The starting design was an antibody Fv directed against a DUF5640 domain-containing protein from Bacteroidales.

Target sequence: MSAVKKFGFLFLLTATMLAIPGCNKEENIVGTWSGYDPIEEISYTYTFNADGSYTLTGTEKGYNGNDGSVEFARFSEFGNYTFSKESSYLTMTGEKGVEVYKATISDKTLILSGIDVFITLTKQ

Starting design: VH: EVQLVESGGGLVQPGGSLRLSCAASGFTDDIYVLHWVRQAPGKGLEWVASIFPELGLTSYADSVKGRFTISADTSKNTAYLQMNSLRAEDTAVYYCARPEISIISGYSGSRYNGFHYWGQGTLVTVSS VL: DIQMTQSPSSLSASVGDRVTITCRASQSGRVTVAWYQQKPGKAPKLLIYSNTSLQSGVPSRFSGSRSGTDFTLTISSLQPEDFATYYCQQNRRLPWTFGQGTKVEIK

Computed backbone of the complex, before any changes:
Amino acid sequence: MSAVKKFGFLFLLTATMLAIPGCNKEENIVGTWSGYDPIEEISYTYTFNADGSYTLTGTEKGYNGNDGSVEFARFSEFGNYTFSKESSYLTMTGEKGVEVYKATISDKTLILSGIDVFITLTKQ
Amino acid sequence: EVQLVESGGGLVQPGGSLRLSCAASGFTDDIYVLHWVRQAPGKGLEWVASIFPELGLTSYADSVKGRFTISADTSKNTAYLQMNSLRAEDTAVYYCARPEISIISGYSGSRYNGFHYWGQGTLVTVSS
Amino acid sequence: DIQMTQSPSSLSASVGDRVTITCRASQSGRVTVAWYQQKPGKAPKLLIYSNTSLQSGVPSRFSGSRSGTDFTLTISSLQPEDFATYYCQQNRRLPWTFGQGTKVEIK
């Protein structure tokens, strides 16, 4: 089951982390994170907004069935997420259902670990 | 040294039940996804079930849905496969297997590798 | 679900031969293949992951490649210890699926 083939509206995160008393910015998932898988030539850009919404955009490689030539298609997805820093559970609810990941943040790196997919992302 | 050890196989009549265990030792990484793969005598490999214990996520092959239940006890580093309503076609050697991951230097993508770690298997025979 | 059609089902070869085994995926996107060697009575051993990456400890005579939906395992110079059954596996997305296997026998 491919979870990433969609047309749609690109929305980038514009939320900012305001400096307030008691606010810890470290390991915050809010922001824009991108990654590239050179084996499958898939790019991913996730934006997690402070209001609990997210977008995912990217490109993926496909092959023309007639002559085997390479085709790239854009995809997008949007929805709502919840993230528990305590458990590292990230739940994303999009048009095609719910996806659950362990989301680990260290410095500028976000790792999404699922039962069948593992995605490493860098903060933009 | 990393090991996976299966146990619990045996002879059972059709309609019966067995519980397989996969004990893991020596793993130090943060990813504990585990898979059951079976091989009927003289046949190829067939994936059966997968679990991500930390998230409570499970997945099953269509041939076993509703009959098999995968679970794990992370305090014992052990996964289980509860097999109910067994059929003759469930006769197989059952392996537990686990991937590694690769961090691809210079890029921010990663993936699960193929199954690098395998147990030696436990035989389940379903026969009248 | 992604089906993997593996060929040939068996082959006979001599020590020193170049051996090629092919798996064809039923779809072109989001497919990644691993290759396994299995000897009688033993668990499978991972040879190649991510289509072309050689697993640690595996001899360099083993290589993997992809062309479109065709994935290939090549043994450049067959050795006596390479007589075994080989399986491809689609392992990018669940459900995991294996090719039917290729038995490599000594001629």
């Amino acid at each position: 089951m491919s979870a990433v083939k969609k047309f749609g509206f690109l929305f980038l995160l514009t939320a900012t982390m305001l400096a307030i008393p008691g606010c810890n910015k470290e390991e915050n998932i809010v922001g824009t994170w991108s990654g590239y898988d050179p084996i499958e030539e898939i790019s991913y850009t996730y934006t997690f907004n402070a209001d609990g919404s997210y977008t995912l955009t990217g490109t993926e490689k496909g092959y023309n069935g007639n002559d085997g030539s390479v085709e790239f298609a854009r995809f997008s997805e949007f929805g709502n997420y919840t993230f528990s820093k305590e458990s590292s559970y990230l739940t994303m609810t999009g048009e095609k259902g719910v996806e659950v990941y362990k989301a680990t943040i260290s410095d500028k790196t976000l790792i999404l670990s699922g039962i069948d997919v593992f995605i490493t992302l860098t903060k933009q | 040294e990393v090991q996976l050890v299966e146990s619990g196989g045996g002879l059972v009549q059709p309609g019966g039940s067995l519980r397989l265990s996969c004990a893991a030792s020596g793993f130090t990484d943060d990813i504990y996804v585990l898979h059951w793969v079976r091989q009927a005598p003289g046949k190829g490999l067939e994936w059966v079930a997968s679990i991500f214990p930390e998230l409570g996520l499970t997945s099953y092959a269509d041939s076993v849905k509703g009959r098999f239940t995968i679970s794990a006890d992370t305090s014992k580093n052990t996964a289980y496969l509860q097999m109910n309503s067994l059929r003759a076609e469930d006769t197989a050697v059952y392996y537990c297997a686990r991937p590694e991951i690769s961090i691809i230097s210079g890029y921010s993508g990663s993936r699960y590798n193929g199954f690098h770690y395998w147990g030696q298997g436990t035989l389940v025979t379903v026969s009248s | 679900d992604i089906q993997m059609t593996q060929s040939p089902s068996s082959l006979s070869a001599s020590v020193g031969d170049r051996v090629t085994i092919t798996c064809r995926a039923s779809q072109s996107g989001r497919v990644t293949v691993a290759w396994y060697q299995q000897k009688p009575g033993k668990a499978p051993k991972l040879l190649i992951y991510s289509n072309t990456s050689l697993q640690s400890g595996v001899p360099s005579r083993f290589s993997g490649s992809r062309s479109g939906t065709d994935f290939t395992l090549t043994i450049s110079s067959l050795q006596p210890e390479d007589f075994a059954t080989y399986y491809c596996q689609q392992n990018r997305r669940l459900p995991w699926t294996f090719g039917q296997g290729t038995k490599v026998e000594i001629k």

Binder residues carry the prefix HC (heavy chain) or LC (light chain) and are numbered sequentially along each chain; unprefixed residues belong to the target. All structures and changes in binding were computed, and none was verified by experiment.

The Fv sat across the target's G114 to F118 segment, which it contacted through residues including HC F52, HC Y112, LC L94 and LC W96. In CDR-H2, HC E54 and HC L55 met Y89 and K102. Arginines faced an acidic surface, with HC R111 pairing with D37 and E40, LC R92 with E40, and LC R30 with E60. This design was the first baseline, the running best against which each trial was compared.

## Trial 1: HC 59 and LC 92

HC S59->I + LC R92->N was predicted to weaken binding greatly. LC R92 had formed a salt bridge with E40 and a hydrogen bond to Y44, while HC S59 only grazed I115. Asparagine cannot supply that charge, but the variant could not be placed reliably, and neither mutation could be blamed alone.

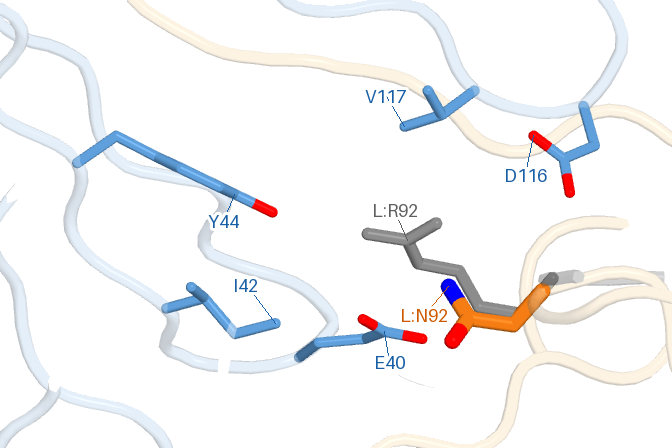
LC R92->N laid onto the earlier pose near E40 and Y44, with the old side chain gray, the new one orange and target residues blue. The close-ups each come from a single predicted structure, whose polar contacts are dashed; some don't hold up in repeat predictions, and the text doesn't count them.

## Trial 2: LC 93

LC R93->T was expected to reduce affinity sharply. The arginine had made only marginal contact with D116, and the variant had no dependable pose. A positive charge may be useful near this acidic surface, but the contacts did not explain so large a loss.

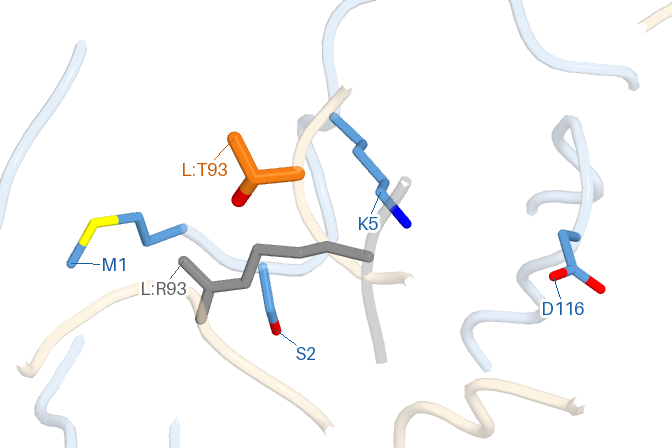
LC R93->T, shown with M1, S2, K5 and D116.

## Trial 3: HC 59

For HC S59->M, the prediction was much weaker binding. The serine had scarcely reached I115, whereas methionine lay against V98 in a shifted pose. CDR-H3 gained hydrogen bonds to the target backbone, but HC S50 and HC L57 left I115, and HC Y107 left P38. The original arrangement may have had little room for a larger residue here.

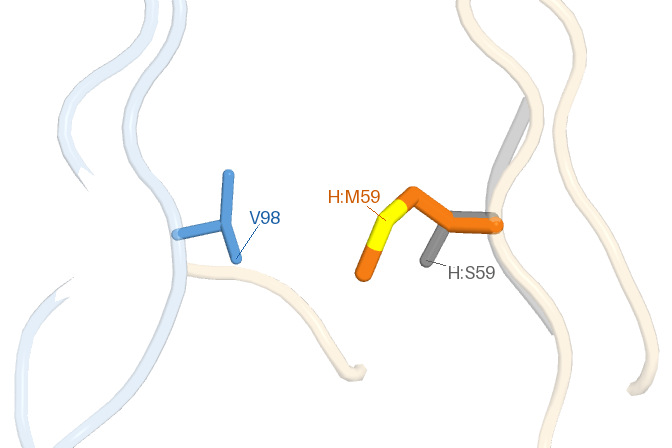
HC S59->M beside V98, with the old binder laid onto the new pose.

## Trial 4: HC 55 and 110

HC L55->V + HC S110->T was predicted to weaken binding. Valine kept the leucine's contact with Y89 but exchanged Y101 and K102 for V100. Where serine had rested on F118, threonine hydrogen-bonded to its backbone and touched D37, I39 and V117. The binder moved and again gave up contacts with I115 and P38, which may have outweighed these gains.

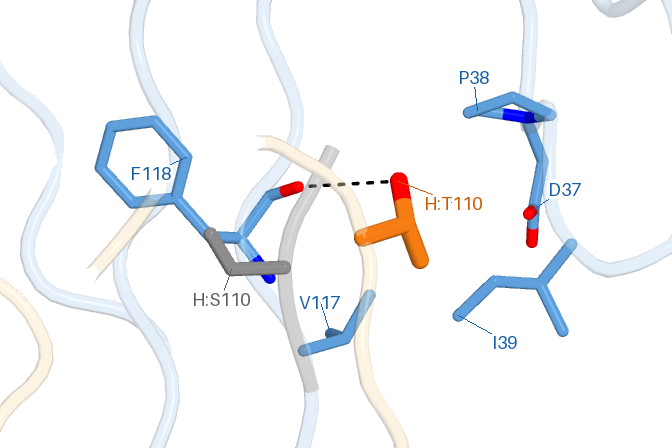
HC S110->T among D37, I39, V117 and F118, with the old binder laid onto the new pose.

## Trial 5: HC 111

The mutation HC R111->I was expected to reduce affinity severely. Salt bridges with D37 and E40 gave way to glancing contact with D116 and V117, and the pose changed. HC S110 gained a hydrogen bond to D37, apparently a poor substitute for a positive charge between the carboxylates.

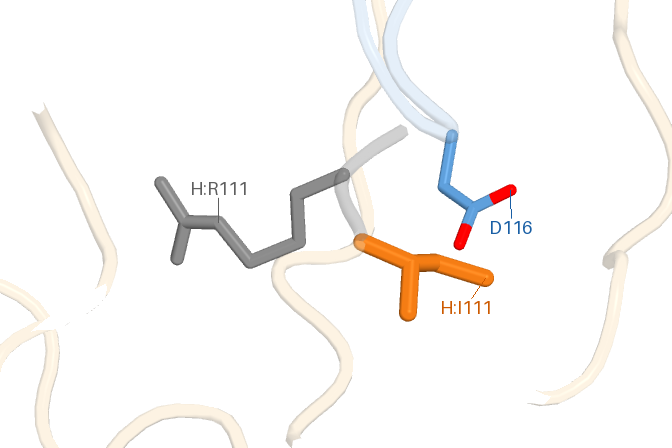
HC R111->I near D116, with the old binder superposed on the new pose.

## Trial 6: LC 93

LC R93->L was predicted to weaken binding markedly. Whereas arginine had brushed D116, leucine settled against K96 and E99 in an altered pose, and HC L57 and LC L94 lost I115. Together with the threonine result, this suggested that arginine helped to orient the Fv despite its sparse direct contact.

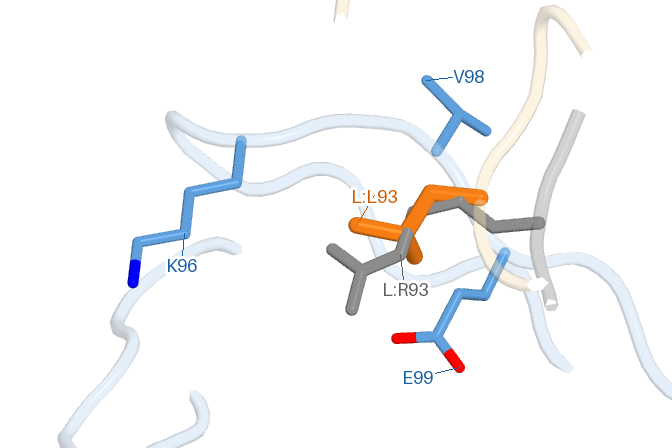
LC R93->L near K96, V98 and E99, with the old binder laid onto the new pose.

## Trial 7: LC 29

LC G29->Y was expected to enhance affinity. Glycine in this CDR-L1 position had hardly reached K61, but tyrosine lay across E60, K61, G62 and A73. The pose adjusted, adding backbone hydrogen bonds from HC R111 to F118 and from LC V31 to E40. The broad ring probably covered surface that had been left unused, and the variant became the baseline.

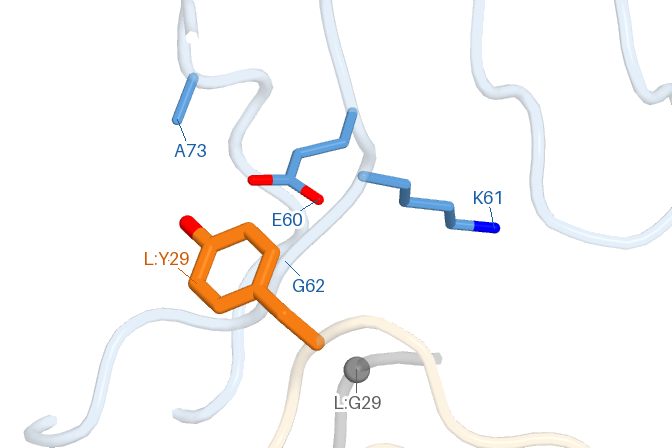
LC G29->Y with E60, K61, G62 and A73.

## Trial 8: HC 54, 55 and 110

HC E54->D + HC L55->V + HC S110->T was predicted to weaken binding. Aspartate preserved the salt bridge with K102, and valine took over the backbone hydrogen bond to Y89 but lacked the leucine's contacts with V100 and Y101. Threonine held F118 without the serine's hydrogen bond to T120. The backbone bonds gained in trial 7 also disappeared, so several small losses may have accumulated from these conservative substitutions.

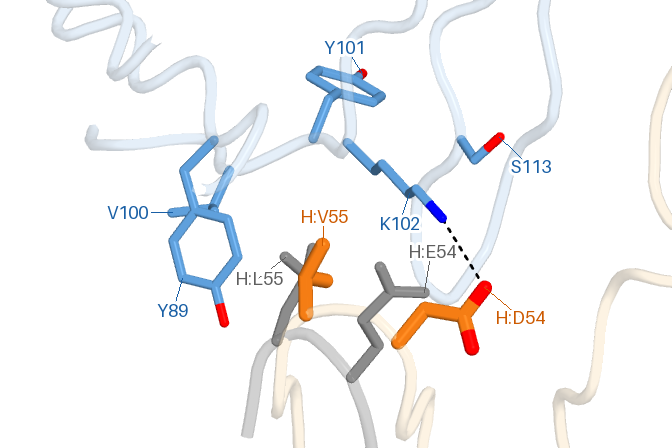
HC L55->V + HC E54->D with Y89, V100, Y101 and K102.

## Trial 9: HC 103 and 112, LC 30

With HC I103->G + HC Y112->L + LC R30->Y, affinity was expected to fall steeply. HC I103 had contacted I111 and F118, while HC Y112 had lain along D116 to F118 and hydrogen-bonded to the G114 backbone. Neither replacement kept a stable contact in the shifted pose. LC Y30 still touched E60, but without a salt bridge. Any of these losses could have contributed.

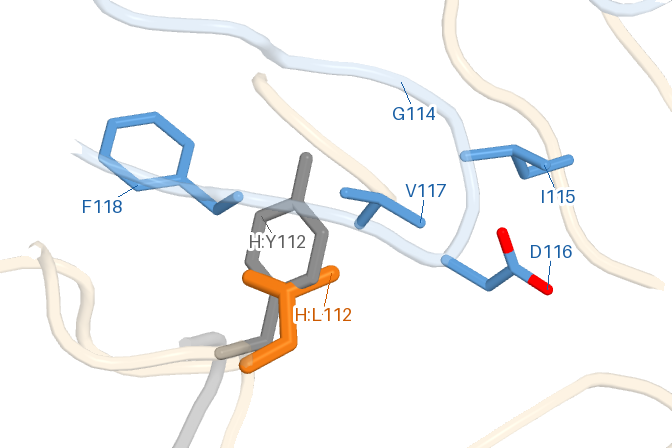
HC Y112->L beside the target segment from G114 to F118.

## Trial 10: HC 110 and LC 94

HC S110->Y + LC L94->R was predicted to strengthen binding. Tyrosine gave up the serine's hydrogen bonds to F118 and T120 and packed against I111 and F118. Arginine lost the leucine's contact with I115 but kept the backbone hydrogen bond to D116 and added a salt bridge to it. LC R92 and LC R93 also gained salt bridges, with D37 and E40 respectively. Aromatic packing and charge pairing may both have helped, and both mutations were carried forward.

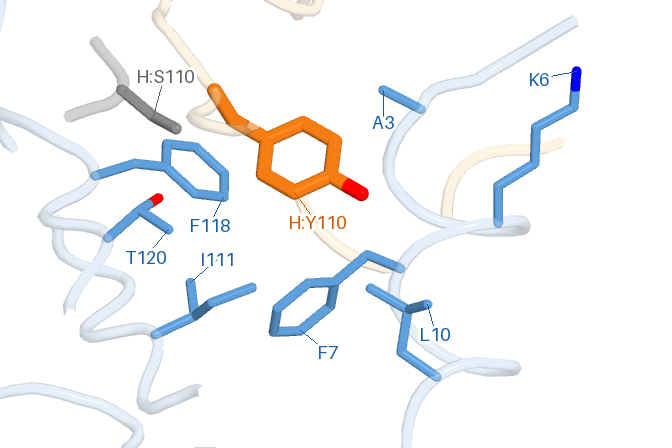
HC S110->Y with surrounding target residues, including L10, I111, F118 and T120.

## Trial 11: HC 28 and LC 92

The pair HC T28->R + LC R92->W was expected to reduce affinity. HC position 28 made no lasting contact before or after. Tryptophan lay against E40 and I42 in place of the arginine's salt bridges with D37 and E40, and LC R93 lost its own bridge to E40. A bulky, largely nonpolar ring probably suited this acidic patch poorly, although it was not tested alone.

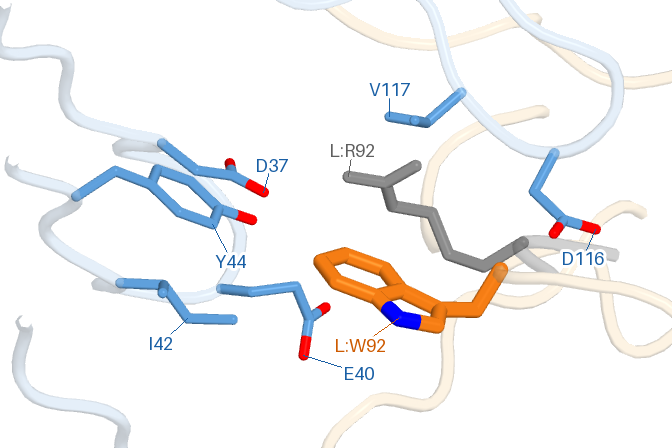
LC R92->W with D37, E40, I42 and V117.

## Trial 12: HC 54 and 112, LC 30

HC E54->Q + HC Y112->V + LC R30->K was predicted to weaken binding drastically. In a rearranged complex, HC Q54 met L13 and M17 instead of Y89 and K102, and LC K30 paired with E77 instead of E60. HC V112 engaged D116 but lacked the tyrosine's contacts with G114, V117 and F118. As in trial 9, the cost of removing this tyrosine could not be separated from the accompanying mutations.

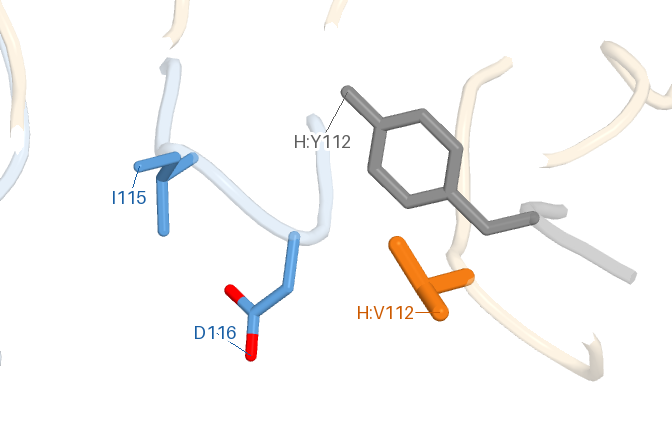
HC Y112->V near I115 and D116, with the old binder superposed on the new pose.

## Trial 13: HC 55, 103 and 109

HC L55->V + HC I103->Y + HC G109->Q was expected to enhance affinity. Where glycine had only skimmed T120, glutamine hydrogen-bonded to its side chain and to the backbones of Y36 and T120, and packed against I119 and T120. HC position 103 went from no steady contact to grazing V4, while valine retained only Y89 and V100. Elsewhere, LC R94 gained a salt bridge with E99 and LC R92 lost its bridge with E40. The reach and polar amide of glutamine offered the likeliest explanation, though no variant isolated it. All three mutations entered the baseline.

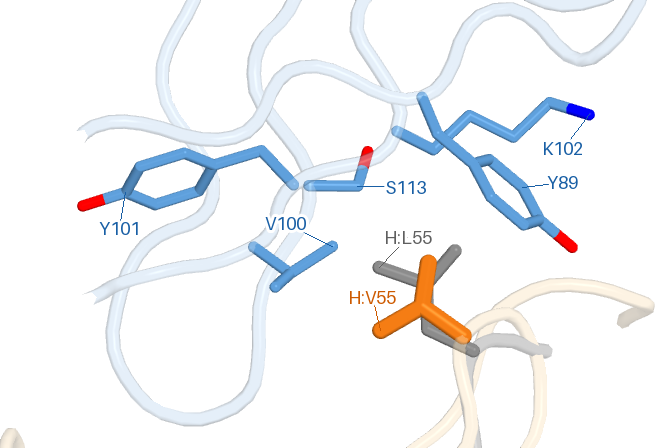
HC L55->V with Y89, V100, Y101 and K102.

## Trial 14: HC 55 and LC 31

For HC V55->W + LC V31->N, binding was predicted to weaken greatly. Tryptophan kept Y89 and left V100 for S87, S88 and K102, while the pose shifted and HC E54 lost its hydrogen bond to Y89 and its packing with K102. LC N31 lacked the valine's backbone hydrogen bond to E40. Crowding in CDR-H2, a disturbed CDR-L1, or both may have been responsible.

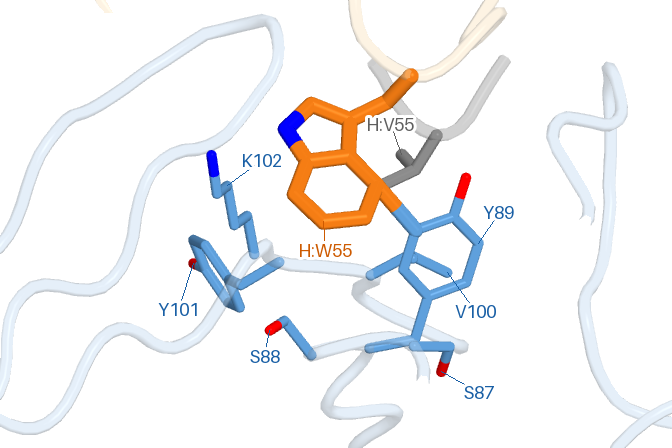
HC V55->W with S87, S88, Y89, V100 and K102.

## Trial 15: LC 92

LC R92->H was expected to leave affinity essentially unchanged. A salt bridge with D37 was exchanged for a hydrogen bond and packing with E40. By this stage, a polar partner for the acidic patch seemed sufficient here, perhaps because neighbouring arginines supplied the charge. The baseline kept LC R92.

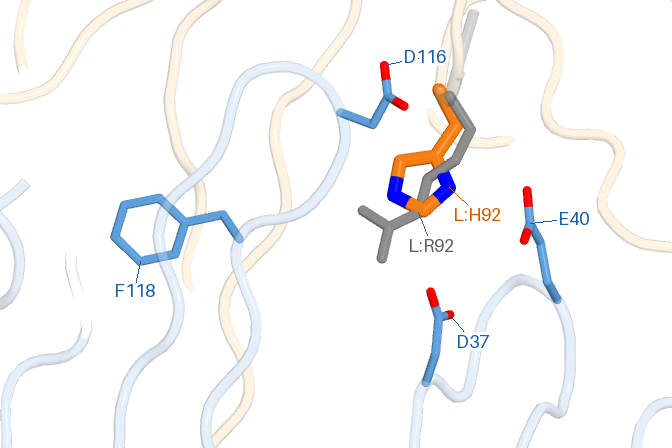
LC R92->H with D37, E40, D116 and F118.

## Trial 16: HC 102 and 110

HC S102->F + HC Y110->I was predicted to weaken binding severely. Phenylalanine found no stable partner where serine had brushed V4. HC Y110 had been lying against F9 and F118, but isoleucine scarcely reached F118, and HC I101 also lost that residue as the pose moved. This was consistent with a need for aromatic packing at HC 110, although the phenylalanine may also have disturbed the loop.

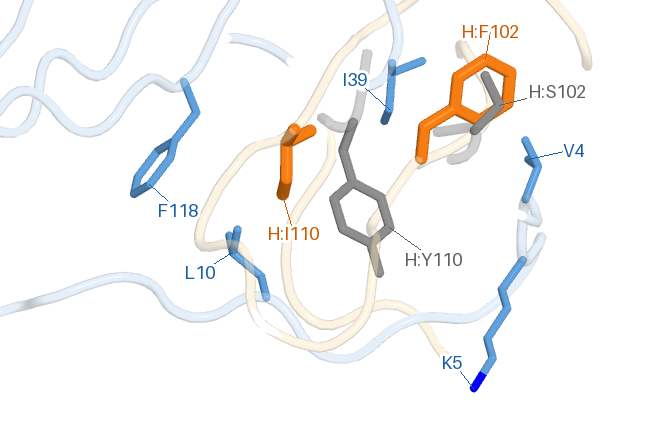
HC Y110->I + HC S102->F near V4, L10 and F118, with the old binder laid onto the new pose.

## Trial 17: HC 107

HC Y107->R was expected to reduce affinity. Arginine kept the tyrosine's contact with P38 but not with Y36. HC I104 also lost P38 and I39, and HC Q109 lost I119. Despite gains elsewhere and the nearby acidic residues, this part of the target appeared to prefer a flat ring to another positive charge.

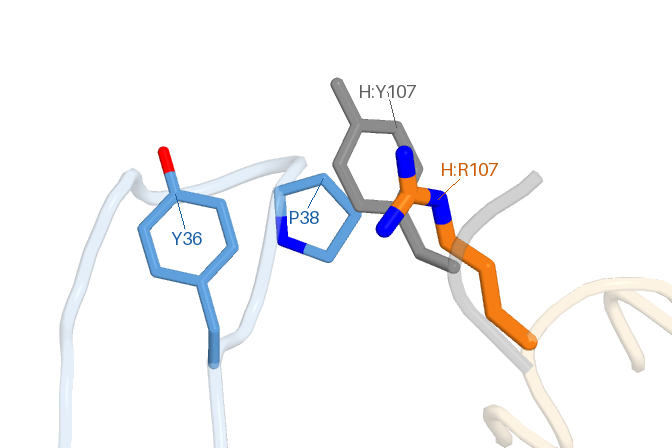
HC Y107->R beside Y36 and P38.

## The resulting design and the target's preferences

The best design was that of trial 13, which carried HC L55->V + HC I103->Y + HC G109->Q + HC S110->Y + LC G29->Y + LC L94->R. It was predicted, with a confidently modelled interface, to bind far more strongly than the starting Fv.

Final design: VH: EVQLVESGGGLVQPGGSLRLSCAASGFTDDIYVLHWVRQAPGKGLEWVASIFPEVGLTSYADSVKGRFTISADTSKNTAYLQMNSLRAEDTAVYYCARPEISYISGYSQYRYNGFHYWGQGTLVTVSS VL: DIQMTQSPSSLSASVGDRVTITCRASQSYRVTVAWYQQKPGKAPKLLIYSNTSLQSGVPSRFSGSRSGTDFTLTISSLQPEDFATYYCQQNRRRPWTFGQGTKVEIK

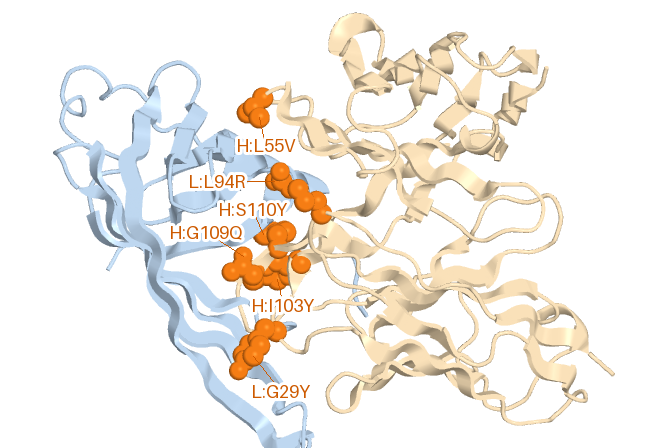
The whole final complex, with the target pale blue, the binder pale orange and side chains that differ from the start as orange spheres.

The predictions favored a binder that surrounded I115 and F118 with hydrophobic and aromatic side chains, notably HC F52, HC Y110, HC Y112 and LC W96. At the acidic residues D37, E40, E60 and D116 they favored arginine, most clearly at HC 111 and LC 93, with support from combined mutations at LC 30 and LC 94. LC 92 accepted either arginine or histidine. Around this core, they favored tyrosine at LC 29 to cover E60 to G62, and at HC 107 to cover Y36 and P38. The best design also placed a long polar side chain at HC 109 beside T120, glutamate at HC 54 against K102, and a modest aliphatic residue at HC 55 against Y89.

The predictions argued against uncharged replacements for HC R111 or LC R93, larger hydrophobic residues at HC 59, and arginine at HC 107. With less certainty, because the mutations came in combination, they also disfavored aliphatic replacements for HC Y110 or HC Y112 and tryptophan at HC 55 or LC 92.